Fitting a minibinder to a four-helix bundle copper-binding protein

The binder covered a mostly helical surface on a four-helix bundle copper-binding protein from Acetobacteraceae, where nonpolar patches lay among charged and polar side chains.

Target sequence: MSGEVQRRIRTCLECHRACLRAAVADLGRRDLEAAAPLARAILDCSQTCLIAADFITRMPSLSAELCAACAAACEACAEHCRRIAGDLPGMQECAEDCRRCADICRGTVPTGRSGGAVS

Starting binder, 69 residues: MDEEEEEAEAEAEADRLARRIRVPSGERVLRILLRRGVDPEEVRRISRRREAQKRRVLLEIVRRARRRR

Computed backbone of the complex, before any changes:
Amino acid sequence: MSGEVQRRIRTCLECHRACLRAAVADLGRRDLEAAAPLARAILDCSQTCLIAADFITRMPSLSAELCAACAAACEACAEHCRRIAGDLPGMQECAEDCRRCADICRGTVPTGRSGGAVS
Amino acid sequence: MDEEEEEAEAEAEADRLARRIRVPSGERVLRILLRRGVDPEEVRRISRRREAQKRRVLLEIVRRARRRR
Repeated sequence: MSGEVQRRIRTCLECHRACLRAAVADLGRRDLEAAAPLARAILDCSQTCLIAADFITRMPSLSAELCAACAAACEACAEHCRRIAGDLPGMQECAEDCRRCADICRGTVPTGRSGGAVS
Repeated sequence: MDEEEEEAEAEAEADRLARRIRVPSGERVLRILLRRGVDPEEVRRISRRREAQKRRVLLEIVRRARRRR
């Protein structure tokens, strides 16, 4: 089984979980009217990553289209989270996980392969 | 009692948020699945499950926001 496919699935699931954790922990501490664009980006990224992880496994021929959609949602989420990361550690972690997911989904992770040695 | 009213208000607020907060990339992915031949009934089930999950997450966020020490 391909390590790249496994890494894409794992990163999508990690991003999904990070988004949900950040939403539950941090959005309730904010005025939800003002935070609606961030909430949209986080929840959209979470759902997109979950669907992508499922269907990359089941229908590999869809991987390119699903990864492109996932990467776009993750990039948008990361940008929103970065704007407030200094205030909320969960948002900082979410932004980093989303950027990593976007990079892996686009297949632009040359450094990820260099760290591919399994301990 | 007050708990019943508070729960109903939290659910109403979560419903309003769920209608307002859309997930356009997630919806786009579902359309990709349909175009690529995934069974429409399965796509519909996924869509319902995602919408229910979104509502549950928003309700939890609203409940935490309403809880005071």

The binder's second helix ran from target D44 toward F55 and E65, while its third crossed target I51, Q47, L43 and L32. All structures and outcomes were computed, and none was measured in a laboratory. Each candidate carried substitutions in the best binder so far, called the parent.

With V29A and R50Q, the predicted interface was about as stable as before. Binder A29 still touched target I51, and Q50 kept arginine's contacts while adding a hydrogen bond to the backbone of target Q47. The shorter side chains apparently sufficed, but the starting design remained the parent.

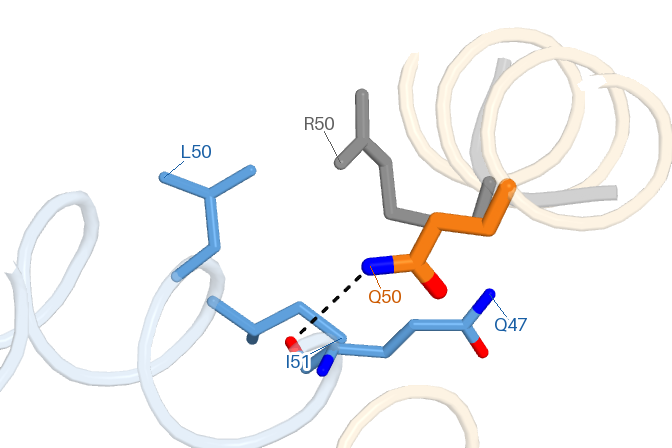
R50Q beside target Q47, L50 and I51, with the old side chain gray, the new one orange and target residues blue. Each close-up shows one of several predicted models, with close polar atoms joined by dashes; only those that persist from model to model count as bonds in the text.

In predicted binding, the P24K, I32R and E42L candidate was greatly impaired. Binder L42 lay against target F55 and R58 but could not form glutamate's salt bridge to R58. K24 scarcely reached target D44, while R32 stayed against target E65. Losing either the charge pair or the rigid proline may have contributed.

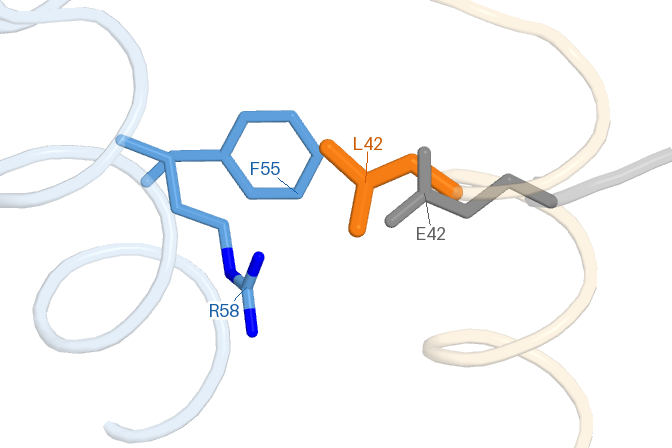
E42L with target F55 and R58.

When R36H, R50K and E60N were combined, computed binding worsened. Binder H36 made a hydrogen bond to target E65 in place of a salt bridge, K50 lost target I51, and N60 gave up a faint contact with target V24. The cost could not be assigned to any one change.

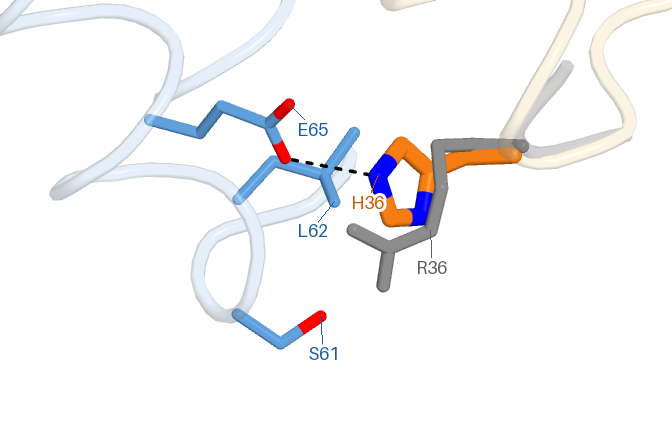
R36H with target S61, L62 and E65.

V57I and I61V left predicted binding essentially unchanged. On the binder's third helix, the larger I57 reached target L20 as well as L43, whereas the smaller V61 lost target A23 but kept L27 and L32. This nonpolar patch seemed to accept small changes in size.

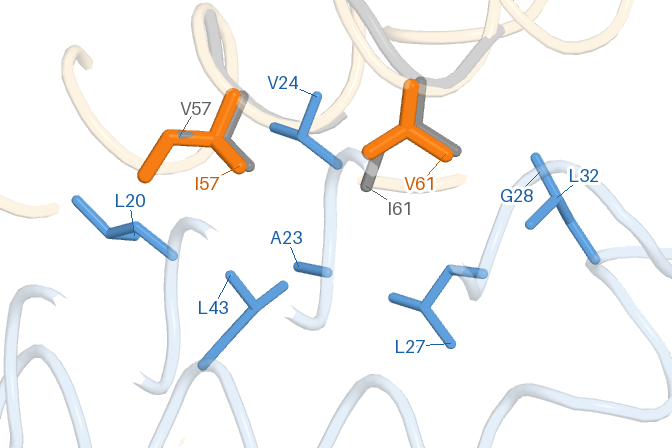
I61V and V57I among target L20, A23, L27, L32 and L43.

V23L, S25Q and R50Q, placed in the parent, shifted modelled binding favorably. In the binder's first loop, L23 extended beyond target L43 and D44 to R40 and Q47. Q25 traded serine's side-chain hydrogen bond for packing against target D44, T48, A72 and A73, keeping its backbone bond to D44. Q50 added a hydrogen bond to target Q47. Broader coverage plausibly outweighed the first helix's lost contacts with target L32 and E33. This candidate became the parent.

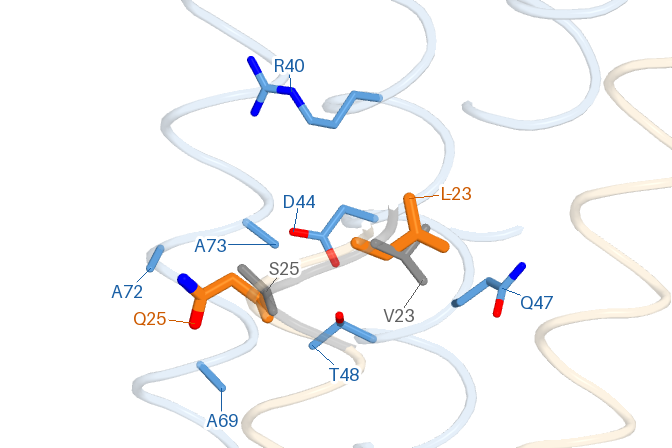
S25Q and V23L with target R40, D44, Q47, T48, A72 and A73.

After E13Q and L33Y, the interface was predicted to be less stable. Binder position 13 remained marginal, and Y33 still met target F55, but binder V38 lost target F55 and M59. The bulky ring may have crowded that neighboring loop.

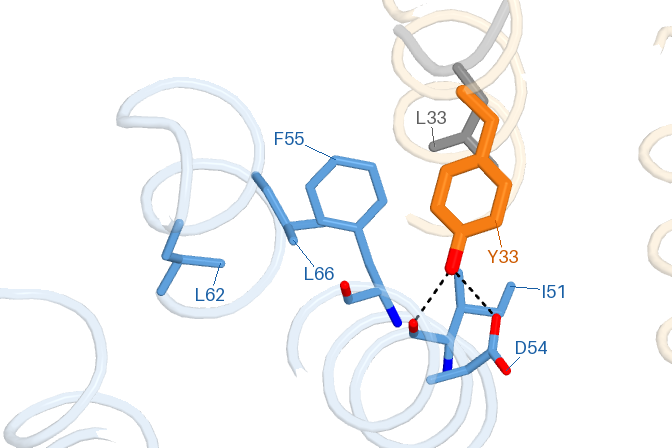
L33Y with target I51, D54, F55, L62 and L66.

The L23I, Q50W and Q53R candidate was impaired in computed binding. Binder I23 no longer reached target R40 or Q47. W50 rested against target Q47 and I51 without glutamine's hydrogen bonds. A new bond from binder R53 to target Q47 apparently did not compensate.

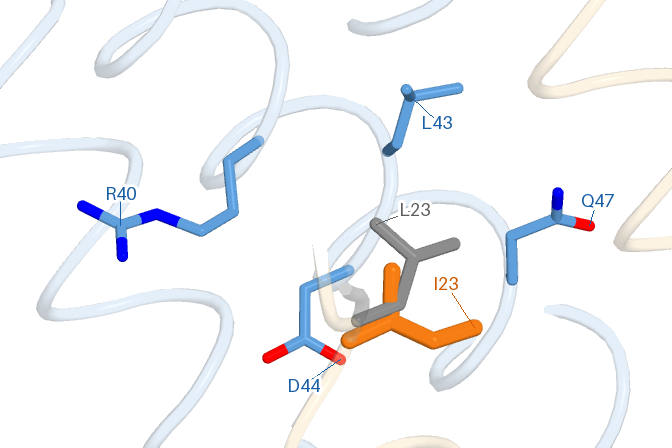
L23I with target R40, L43, D44 and Q47.

For V57L and L58H, predicted binding worsened sharply. The binder shifted: L57 kept target L43, but H58 left it for target A36, and binder L23 lost target R40 and L43. A polar histidine on a nonpolar patch was the likelier cause, although it was not tested alone.

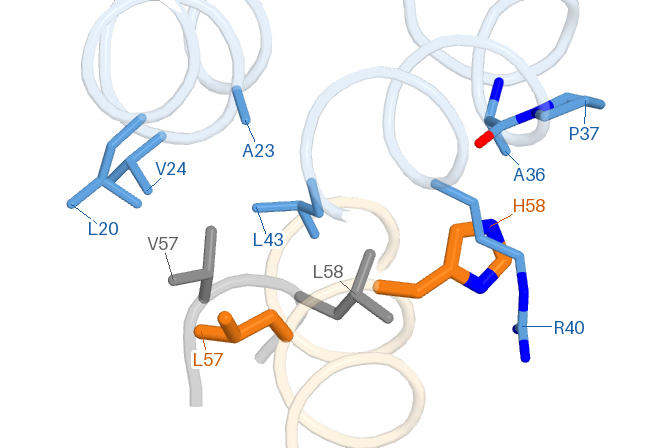
V57L and L58H with target L20, A36, R40 and L43.

L23F and R36F weakened modelled binding. Binder F23 lost target R40, and F36 lay against target L62 and E65 without a salt bridge. Rigid rings may have suited these partly charged sites less well than flexible chains did.

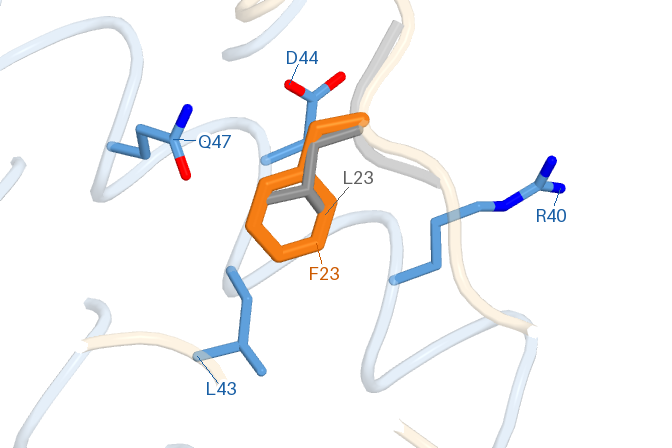
L23F with target R40, L43, D44 and Q47.

Introducing R20A, R22N and K54I moved predicted binding unfavorably. None of the replaced residues had held the target firmly in the parent. Although I54 gained contact with target Q47, binder Q50 lost its backbone bond there and L23 lost target R40, suggesting an indirect cost.

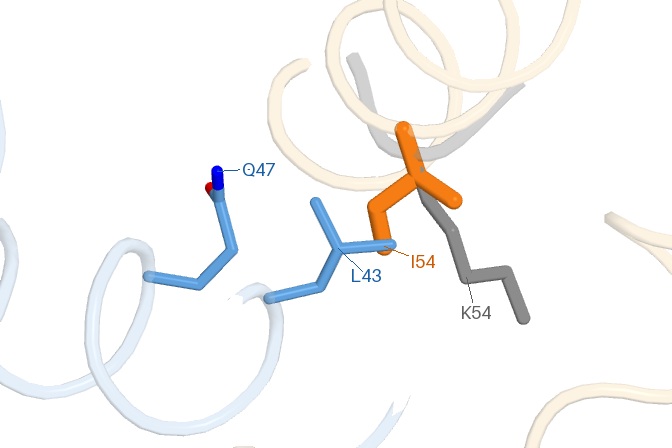
K54I with target L43 and Q47.

The modelled interface was about as stable after E13V and Q53F as before. Binder V13 made no lasting contact, while F53 spread over target H16, L20 and Q47. Binder L23 and Q50 both lost interactions with target Q47, perhaps offsetting the ring's added packing.

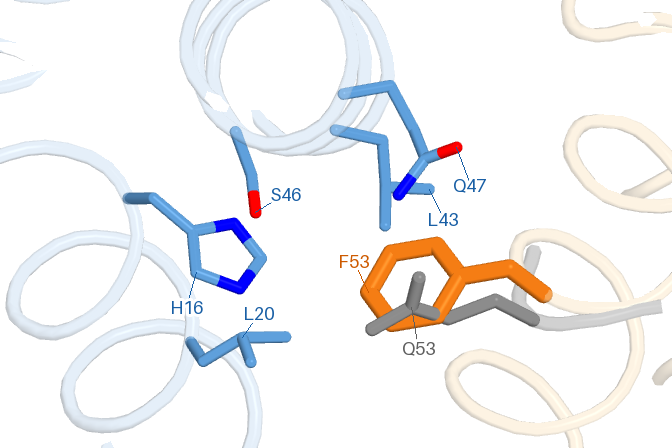
Q53F with target H16, L20, L43, S46 and Q47.

The L30D, R36P and E42Q candidate was severely impaired in predicted binding. The binder sat in a different orientation, with D30 and P36 off the target and Q42 beside target G28 and L32 instead of R58. A new charge and a proline may have disrupted the second helix, compounding the loss of the R58 salt bridge.

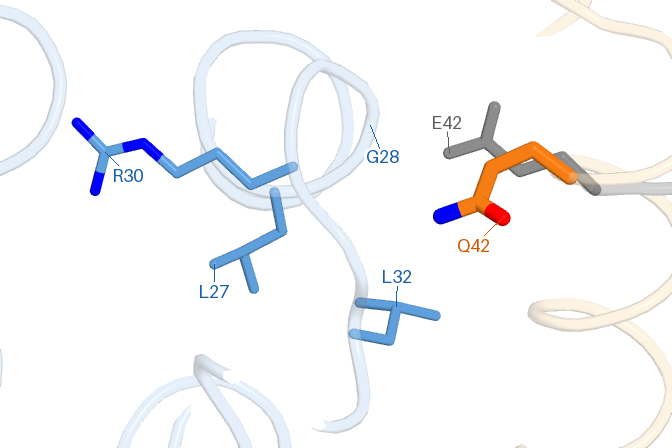
E42Q with target L27, G28, R30 and L32, the old binder overlaid on the new pose.

With L23K and L33V, computed binding held. Binder K23 lost target R40 and L43 but hydrogen-bonded to Q47, and V33 kept target F55. The first helix also regained target L32 and E33, so gains and losses plausibly balanced.

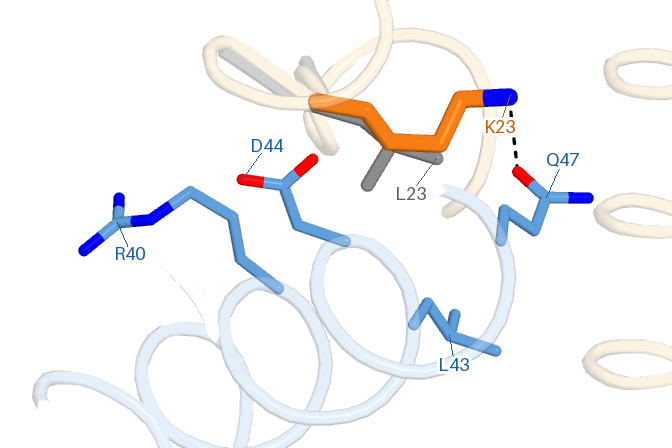
L23K with target R40, L43, D44 and Q47.

G26V and E60I strengthened predicted binding. Near the start of the binder's second helix, V26 preserved the backbone hydrogen bonds to target D44 and T48 and added packing against Q47 and T48. I60 offered target V24 a nonpolar partner in place of a charged one. Either could explain the gain, which came despite binder Q50 losing its hydrogen bonds to target Q47. Both substitutions passed into the new parent.

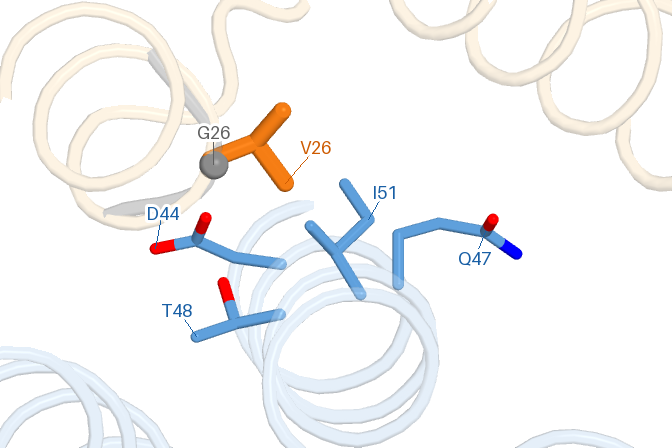
G26V with target D44, Q47, T48 and I51.

Q53R and I61V, placed in this parent, left modelled binding about where it was. Binder R53 touched target Q47 as glutamine had. V61 again lost target A23 while retaining L27 and L32, suggesting that the A23 contact was dispensable.

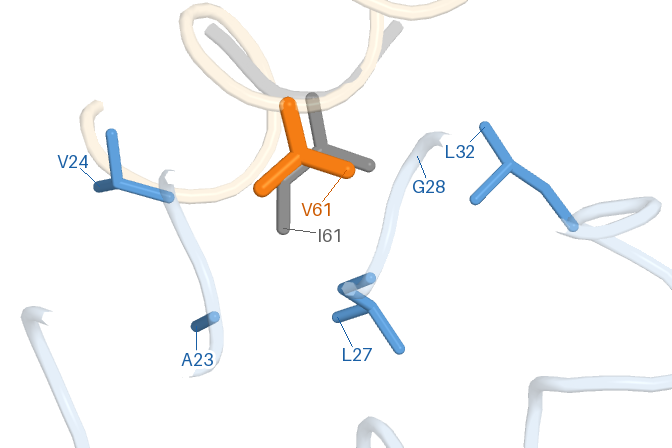
I61V with target A23, V24, L27, G28 and L32.

Following V29A and V57T, the interface had much the same predicted stability. Binder A29 only grazed target I51 and L66, while T57, similar to valine in shape, stayed on target L43. Binder Q50 recovered its hydrogen bonds to target Q47, possibly making up for the lighter packing.

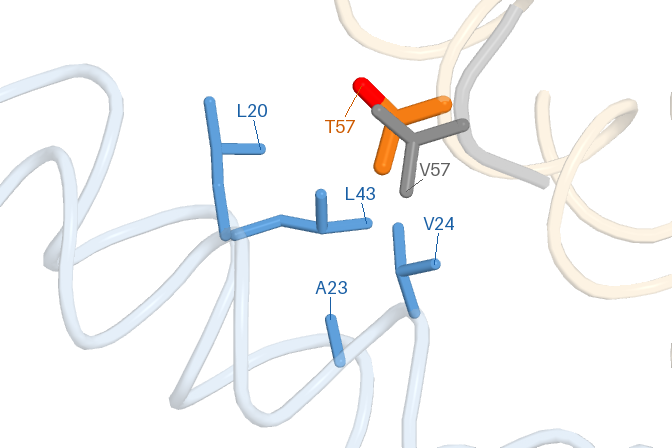
V57T with target L20, A23, V24 and L43.

The Q53R, V62I and R64M candidate was effectively unchanged in computed binding. Binder R53 and I62 kept target Q47 and L32, respectively. M64 lost target G28 and the hydrogen bond to the V24 backbone, but its remaining nonpolar contact with target V24 appeared adequate.

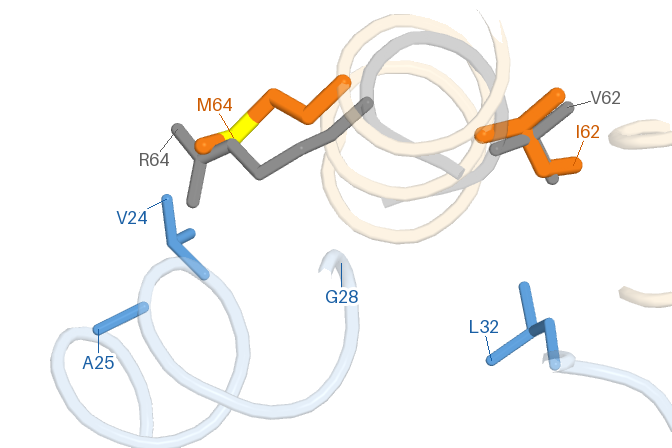
R64M and V62I with target V24, A25, G28 and L32.

With R36Q and R68H, predicted binding held. Binder Q36 kept target L62 without the E65 salt bridge, and H68 withdrew from target R29. Loss of that bridge alone was therefore unlikely to explain the earlier setbacks involving position 36.

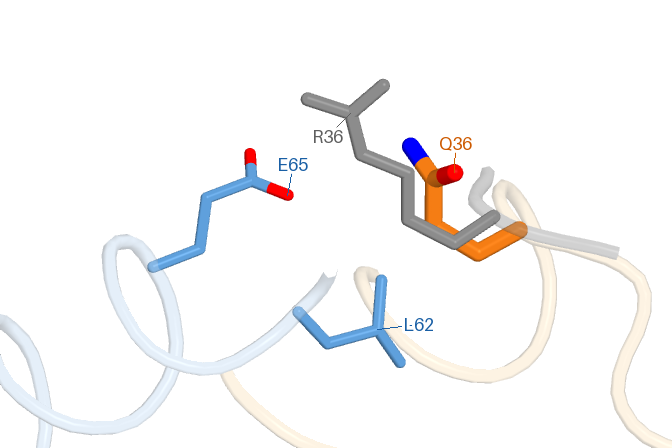
R36Q with target L62 and E65.

E13I and L33H weakened computed binding. Binder I13 had no stable contact, while H33 touched target L66 as well as F55, so the contacts offered no clear explanation. A polar ring may have been poorly suited to these nonpolar neighbors.

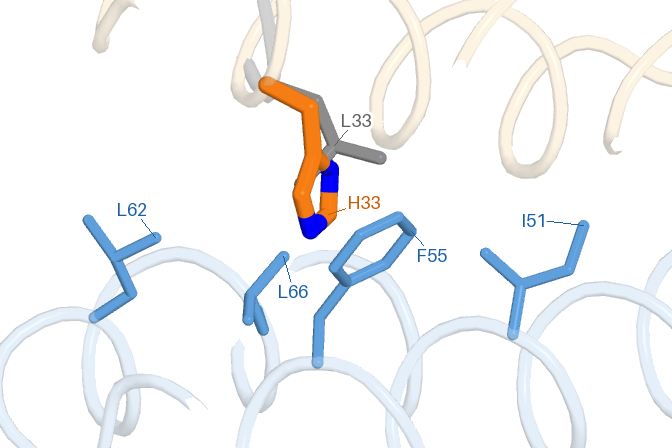
L33H with target I51, F55, L62 and L66.

The best design overall carried V23L, S25Q, G26V, R50Q and E60I. Its interface was confidently modelled, and it was predicted to bind better than the start.

Final sequence: MDEEEEEAEAEAEADRLARRIRLPQVERVLRILLRRGVDPEEVRRISRRQEAQKRRVLLIIVRRARRRR

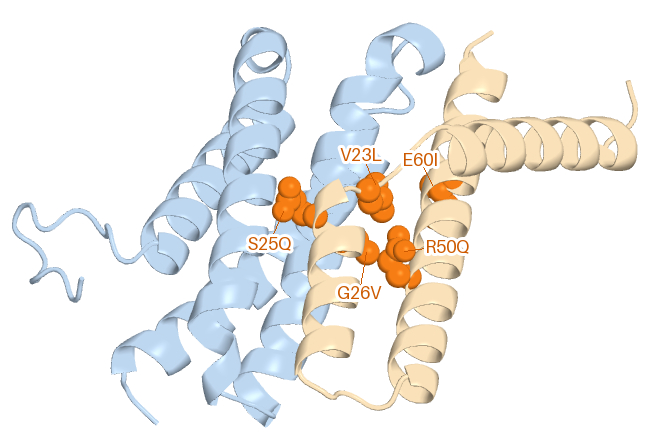
The final complex, with the target pale blue, the binder pale orange and side chains that differ from the start as orange spheres.

The predictions favored a binder that covered target D44, Q47 and T48 closely, with leucine at 23, glutamine at 25 and valine at 26, and with backbone hydrogen bonds from the latter two. Glutamine at 50 and isoleucine at 60 accompanied these gains, though no substitution was tested alone. On either side they favored aliphatic residues: leucine or valine at 33 against target F55, leucine at 58 against target L43, and isoleucine or valine at 61 against target L27 and L32. Glutamate at 42 seemed worth keeping opposite target R58, since both candidates lacking it fared far worse.

Binder positions 29 and 64 tolerated the replacements tried, and position 36 accepted a flexible polar chain, either arginine or glutamine. Within the limits of combined substitutions, the predictions argued against rings at 33 and 36, histidine at 58, and aspartate at 30 with proline at 36 in the second helix.